# Nanobody contacts with an aphid DUF4806 domain-containing protein

The target was a DUF4806 domain-containing protein from Aphidinae, possibly a single domain of it.

Target sequence: MNTISDLNAFNQKLSEDEIFCHNVINQLTYIGGKHAKAMIKRIMDKLFTNELLQLFSYSGKKGKTKFSDQMICPIIFDAVKKQSKFKNVTQNEMEEVVKYVLA

Starting nanobody, numbered sequentially along the chain: QVQLQESGGGLVQAGGSLRLSCAVSGITRPIPFMYWYRQAPGKQRELVAIIVLDFLTNYADSAKGRFTISRDNTKNTVYLQMDNLKPEDTAVYYCNALDNNVNYWGQGTQVTVSS

Predicted starting complex, target first:
Amino acid sequence: MNTISDLNAFNQKLSEDEIFCHNVINQLTYIGGKHAKAMIKRIMDKLFTNELLQLFSYSGKKGKTKFSDQMICPIIFDAVKKQSKFKNVTQNEMEEVVKYVLA
Amino acid sequence: QVQLQESGGGLVQAGGSLRLSCAVSGITRPIPFMYWYRQAPGKQRELVAIIVLDFLTNYADSAKGRFTISRDNTKNTVYLQMDNLKPEDTAVYYCNALDNNVNYWGQGTQVTVSS
């Protein structure tokens, strides 16, 4: 996704269509990774261009748009935790990885 | 002006296969949200498949396991592979794109499945 408009359309589809949302979680889970950090980086690399990501910070600091408010944010975390080897990874651990990717 | 052109429709016997193509022109970047719809005579248009980016897919129940949506961004083209076709798949198939909150529609391609 290249633009805020693309992301807004995607967030809206995730919110409105529970079946689509469930299928997205499953397909993101399939990306996998050796560690939760690697998996989150791979998911974000497949979903977003660097140009789009530079418009965000996790909490909306320094005039940037808040990434944690995007519907895709909890969906990424759900996809990671759906992996049995990552079921015990905390939300805070995943948030720190996203903050690192956005930095 | 974005334009969509479907091709690959035709007459096929039940159990056969067709591949539909949707060529996107008037824009060089791939449009992230691409859809296939179909409309049988006297019926409402229905969603068949969606592809978001090049990997996130979803299918109507009637299409699951038989149809595959895909794309080639180097050709700016979206495909619908239809296998094990049934008479009830007979319809006009439409390509649809969502870009910047604008929907673009192709003219459609007829698929007819004989028993």

Every structure and every effect on binding described here was predicted by computation, not measured.

## CDR2 and the target's helices

The first variant carried L53→G in the binder's CDR2, where the leucine had rested against target M1 and L47. The change was predicted to diminish binding sharply, and the starting sequence remained the working design. No reliable pose emerged. Glycine removes the side chain and loosens the backbone, so the loop probably lost a hydrophobic support and some of its shape.

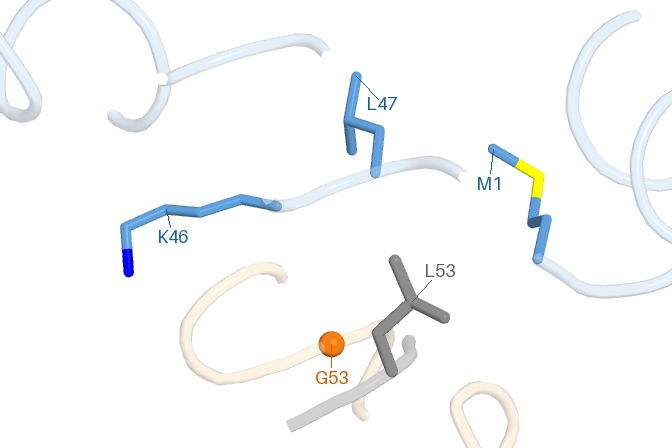
Close-up of L53→G near target M1, K46 and L47, with the old side chain gray, the new one orange and target residues blue. These views use one predicted model apiece and draw its polar contacts as dashes; some don't hold up in repeat predictions, and the text doesn't count them.

Binder F55, which lay against target L28, K46 and L47, was tested with F55→L. Predicted binding was much weaker, and the variant was discarded. Its placement on the target was uncertain, but leucine is also nonpolar, which suggested that the size or flat face of the ring mattered.

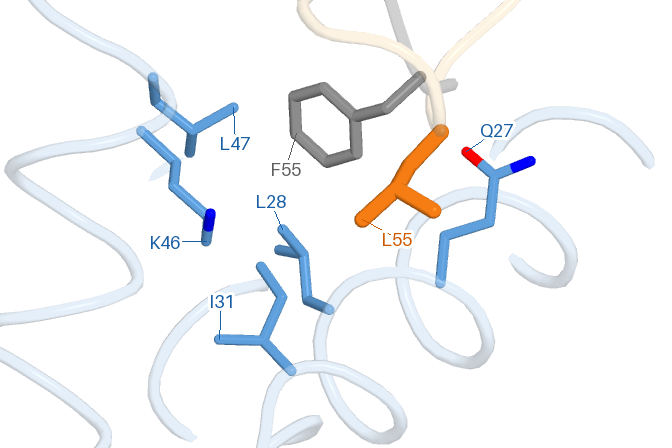
F55→L beside target Q27, L28, I31, K46 and L47.

F55→V put a shorter, branched side chain in place of the same ring. This was expected to hurt binding badly, so phenylalanine stayed. The complex could not be modelled with confidence; valine presumably reached too little of the surface that the ring had covered.

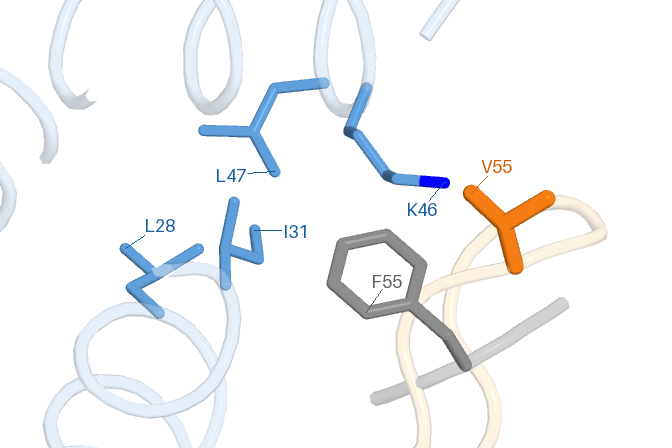
F55→V with target L28, I31, K46 and L47.

Binder T57 hydrogen-bonded to target Q27, partly through its backbone. The change T57→G was predicted to impair binding severely and was dropped. It yielded no dependable pose. Glycine can still form backbone hydrogen bonds, so the likely costs were the missing hydroxyl group and a more mobile main chain.

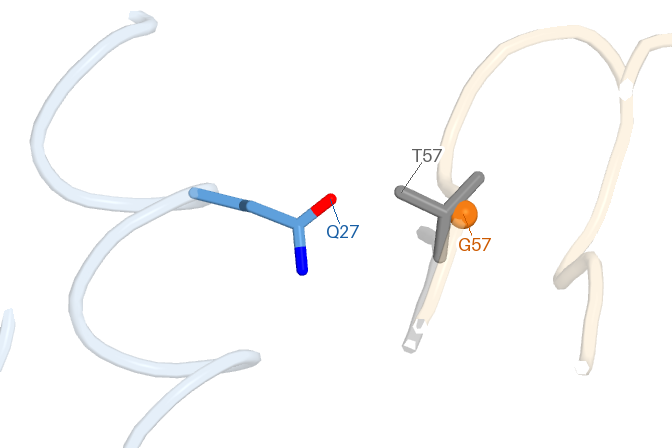
T57→G near target Q27, with the variant laid onto the earlier design's pose.

## CDR1 and CDR2 near target D6 and N23

In the binder's CDR1, P32→S replaced a proline that only grazed target D6. The change was predicted to boost binding, and this variant became the working design. Serine formed a hydrogen bond to D6, while binder F55 lost its contact with target L47. Proline has no hydrogen-bond donor, so supplying one beside the aspartate was a plausible source of the gain.

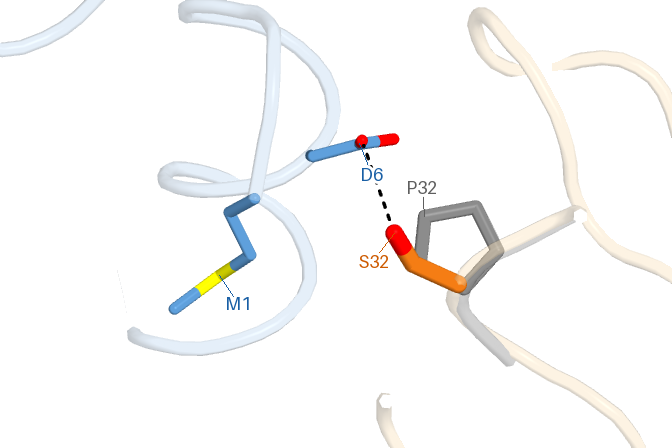
P32→S alongside target M1 and D6.

In that working design, binder N58 hydrogen-bonded to target N23 and leaned on F20. With N58→S, predicted binding was stronger, and the working design now carried both S32 and S58. The serine kept the bond to N23 but no longer packed against F20. The contacts alone did not explain the gain, although a shorter side chain may have fitted more easily.

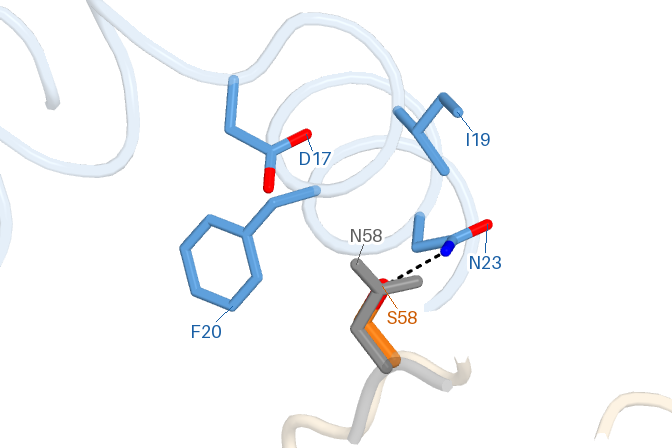
N58→S among target D17, I19, F20 and N23.

## Around target F10 and its neighbors

L56→Q altered a CDR2 leucine that by then sat against target F10 and V24. The variant was predicted to bind far more weakly and was set aside. No trustworthy pose was found. Glutamine is not very different in size, but its amide needs hydrogen-bond partners, which these nonpolar side chains could not have offered.

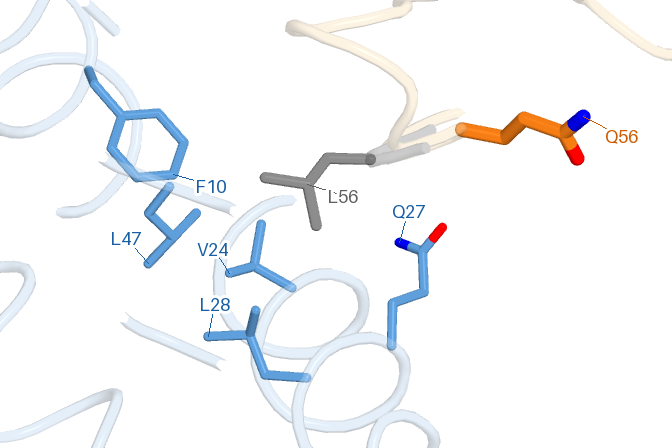
L56→Q near target F10, V24, Q27, L28 and L47, with the variant laid onto the earlier design's pose.

In the binder's CDR3, L98→V shortened a side chain that just brushed target A9. This was expected to hurt binding, so leucine was retained. Valine made no consistent contact with the target. So marginal a contact may not account for the loss, and leucine could also have been supporting the binder's own loop.

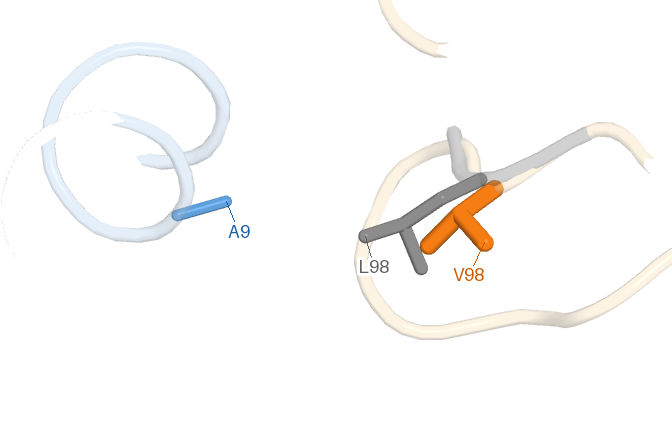
L98→V opposite target A9.

The change I50→R introduced a positive charge where the binder's CDR2 isoleucine had packed against target F20. Predicted binding fell steeply, and the variant was rejected. Arginine still touched F20 but lay close to target K13, another positive residue. Binder F55 gained a backbone hydrogen bond to target Q27 and binder L56 gained packing against it, while the hydrogen bonds from binder T57 to Q27 and binder S58 to target N23 were lost. Repulsion and added bulk probably shifted CDR2 into a poorer fit.

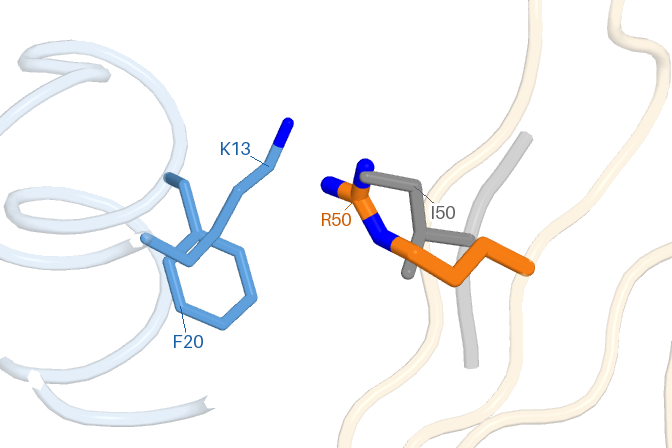
I50→R with target K13 and F20.

S32→L exchanged the binder serine that hydrogen-bonded to target D6 for a larger, nonpolar residue. It was predicted to impair binding, and S32 was kept. Leucine packed against target M1 and D6. Binder F33 lost contact with D6 and reached target K13, binder L56 touched target Q27, and binder N100 hydrogen-bonded to target S5. These additions apparently did not make up for losing the hydrogen bond to D6, which neither leucine nor the original proline formed.

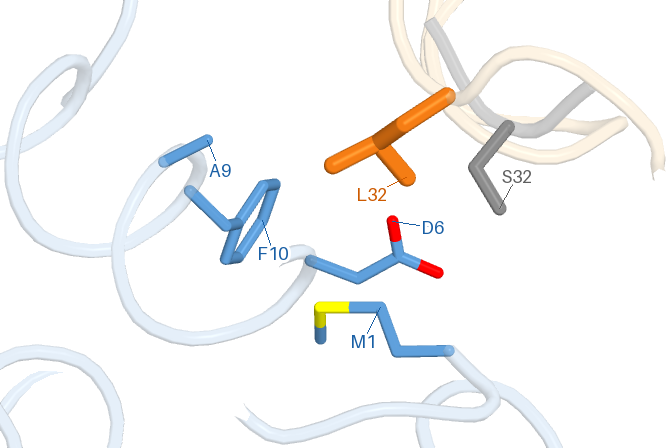
S32→L beside target M1, D6, A9 and F10.

Binder L56, lying against target F10 and V24, was next changed by L56→S. Predicted binding was much weaker, leaving the working design as it was. The nanobody adopted a different pose, in which the serine touched target F20 and hydrogen-bonded to N23. Together with the glutamine variant, this suggested that the original arrangement relied on a hydrophobic side chain here.

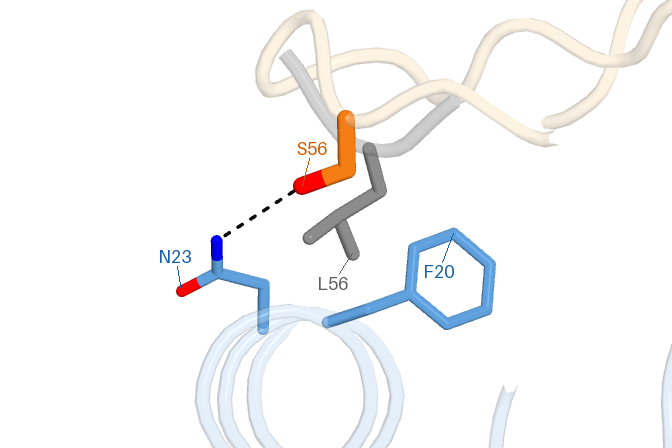
L56→S near target F20 and N23, with the old binder laid onto the new pose.

F55→V was then made in the design carrying both serines, where the ring contacted target L28, I31 and K46. The change was again predicted to diminish binding greatly and was not adopted. As before, the binder's position could not be assigned with confidence. The serines evidently did not compensate for the missing ring.

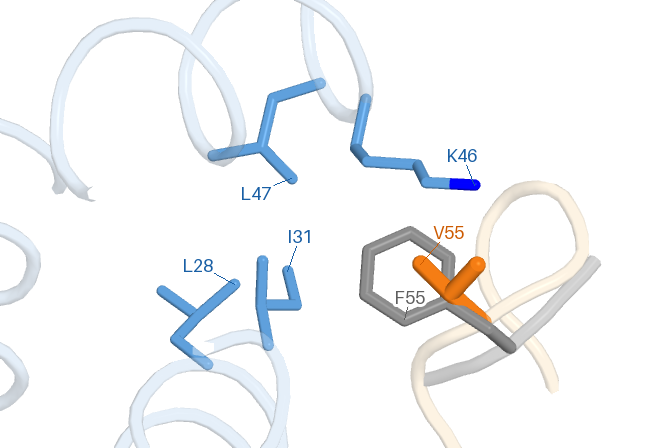
F55→V in the design carrying S32 and S58, with target L28, I31, K46 and L47.

## The contacts at target S5 and N23

Binder N101, in CDR3, made only glancing contact with target S5. N101→S left predicted binding essentially unchanged and was not carried forward. The serine did hydrogen-bond to S5. If that spot is exposed to solvent, the new bond may simply have replaced one to water.

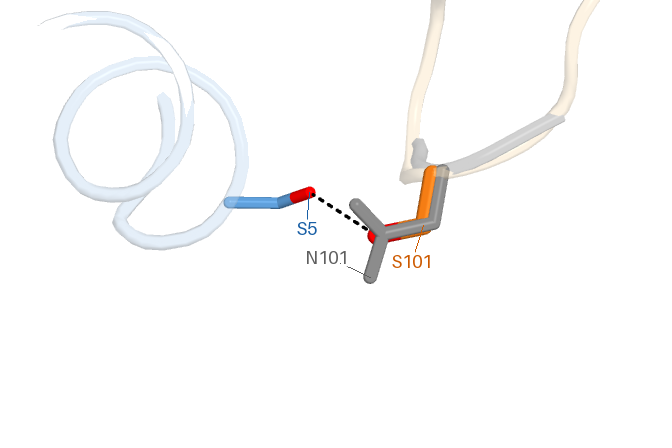
N101→S next to target S5.

S58→T added a methyl group to the binder serine that hydrogen-bonded to target N23. It was expected neither to help nor to hurt appreciably, so serine stayed. Threonine preserved the bond, and binder L56 picked up contact with target Q27. Either small hydroxyl-bearing side chain seemed to serve.

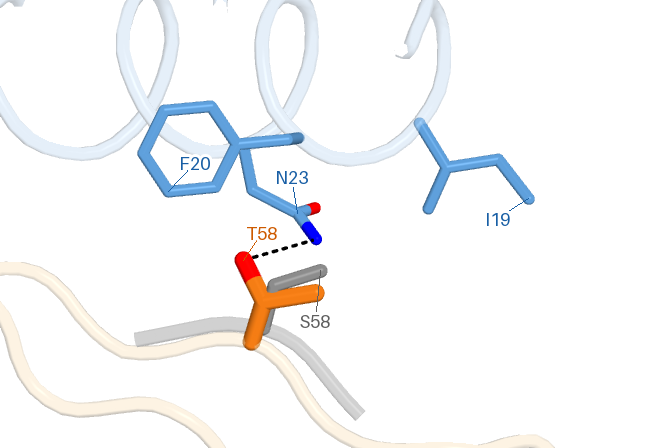
S58→T with target I19, F20 and N23.

S58→Y placed an aromatic ring at the same position opposite target N23. This variant was predicted to bind much more weakly and was discarded. Tyrosine lay against target I19 and F20 without the hydrogen bond to N23, and binder L56 again touched target Q27. Its hydroxyl probably extended too far to make the bond that asparagine, serine and threonine had all formed.

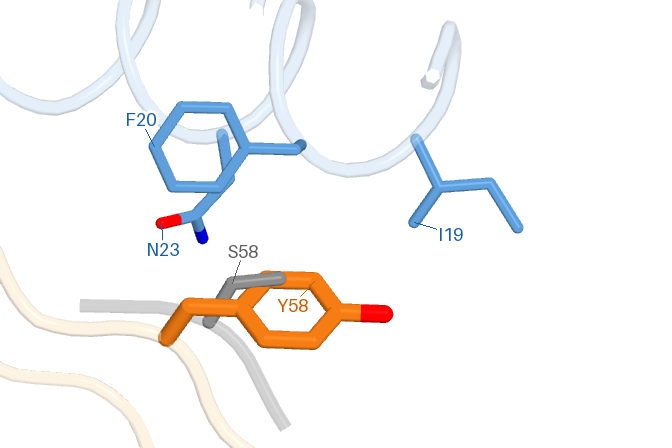
S58→Y with target I19, F20 and N23.

N101→Q lengthened the binder amide that skimmed target S5. Predicted binding was about the same, and asparagine was retained. Glutamine likewise made only slight contact with S5. The similar results for all three polar residues suggested that this position contributed little.

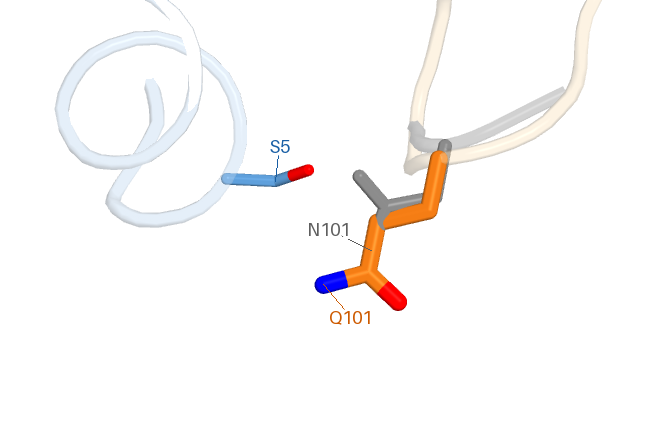
N101→Q next to target S5.

## The assembled interface

The best design combined P32→S and N58→S. Its predicted binding was far stronger than that of the starting nanobody, and its interface was modelled with confidence.

Final sequence: QVQLQESGGGLVQAGGSLRLSCAVSGITRPISFMYWYRQAPGKQRELVAIIVLDFLTSYADSAKGRFTISRDNTKNTVYLQMDNLKPEDTAVYYCNALDNNVNYWGQGTQVTVSS

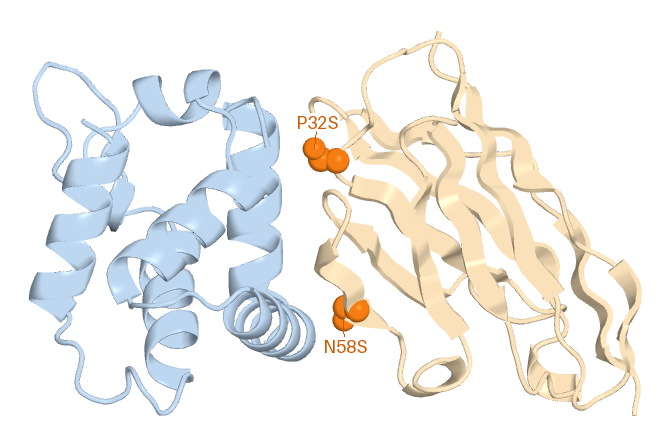
The whole final complex, with the target pale blue, the binder pale orange and the side chains that differ from the start shown as orange spheres.

The predictions favored a hydrophobic core supplied mainly by the binder's CDR2: isoleucine at 50 against target F20, leucine at 53 against M1 and L47, phenylalanine at 55 against L28, I31 and K46, and leucine at 56 against F10 and V24. Binder F33 and V52 also packed against target F10, but neither was varied. In CDR3, leucine was preferred to valine at 98.

Around this core, the predictions favored small hydrogen-bonding side chains on the binder: serine at 32 for target D6, threonine at 57 for Q27, and serine or threonine at 58 for N23. Binder position 101 accepted each polar residue tried. Binder D99 remained near the like-charged target D6, and the effect of relieving that possible repulsion was untested.

The changes predicted to hurt binding were glycine at binder position 53 or 57, a smaller aliphatic residue at 55, a polar residue at 56, arginine at 50 near target K13, and bulky replacements at 32 or 58 that gave up the hydrogen bond.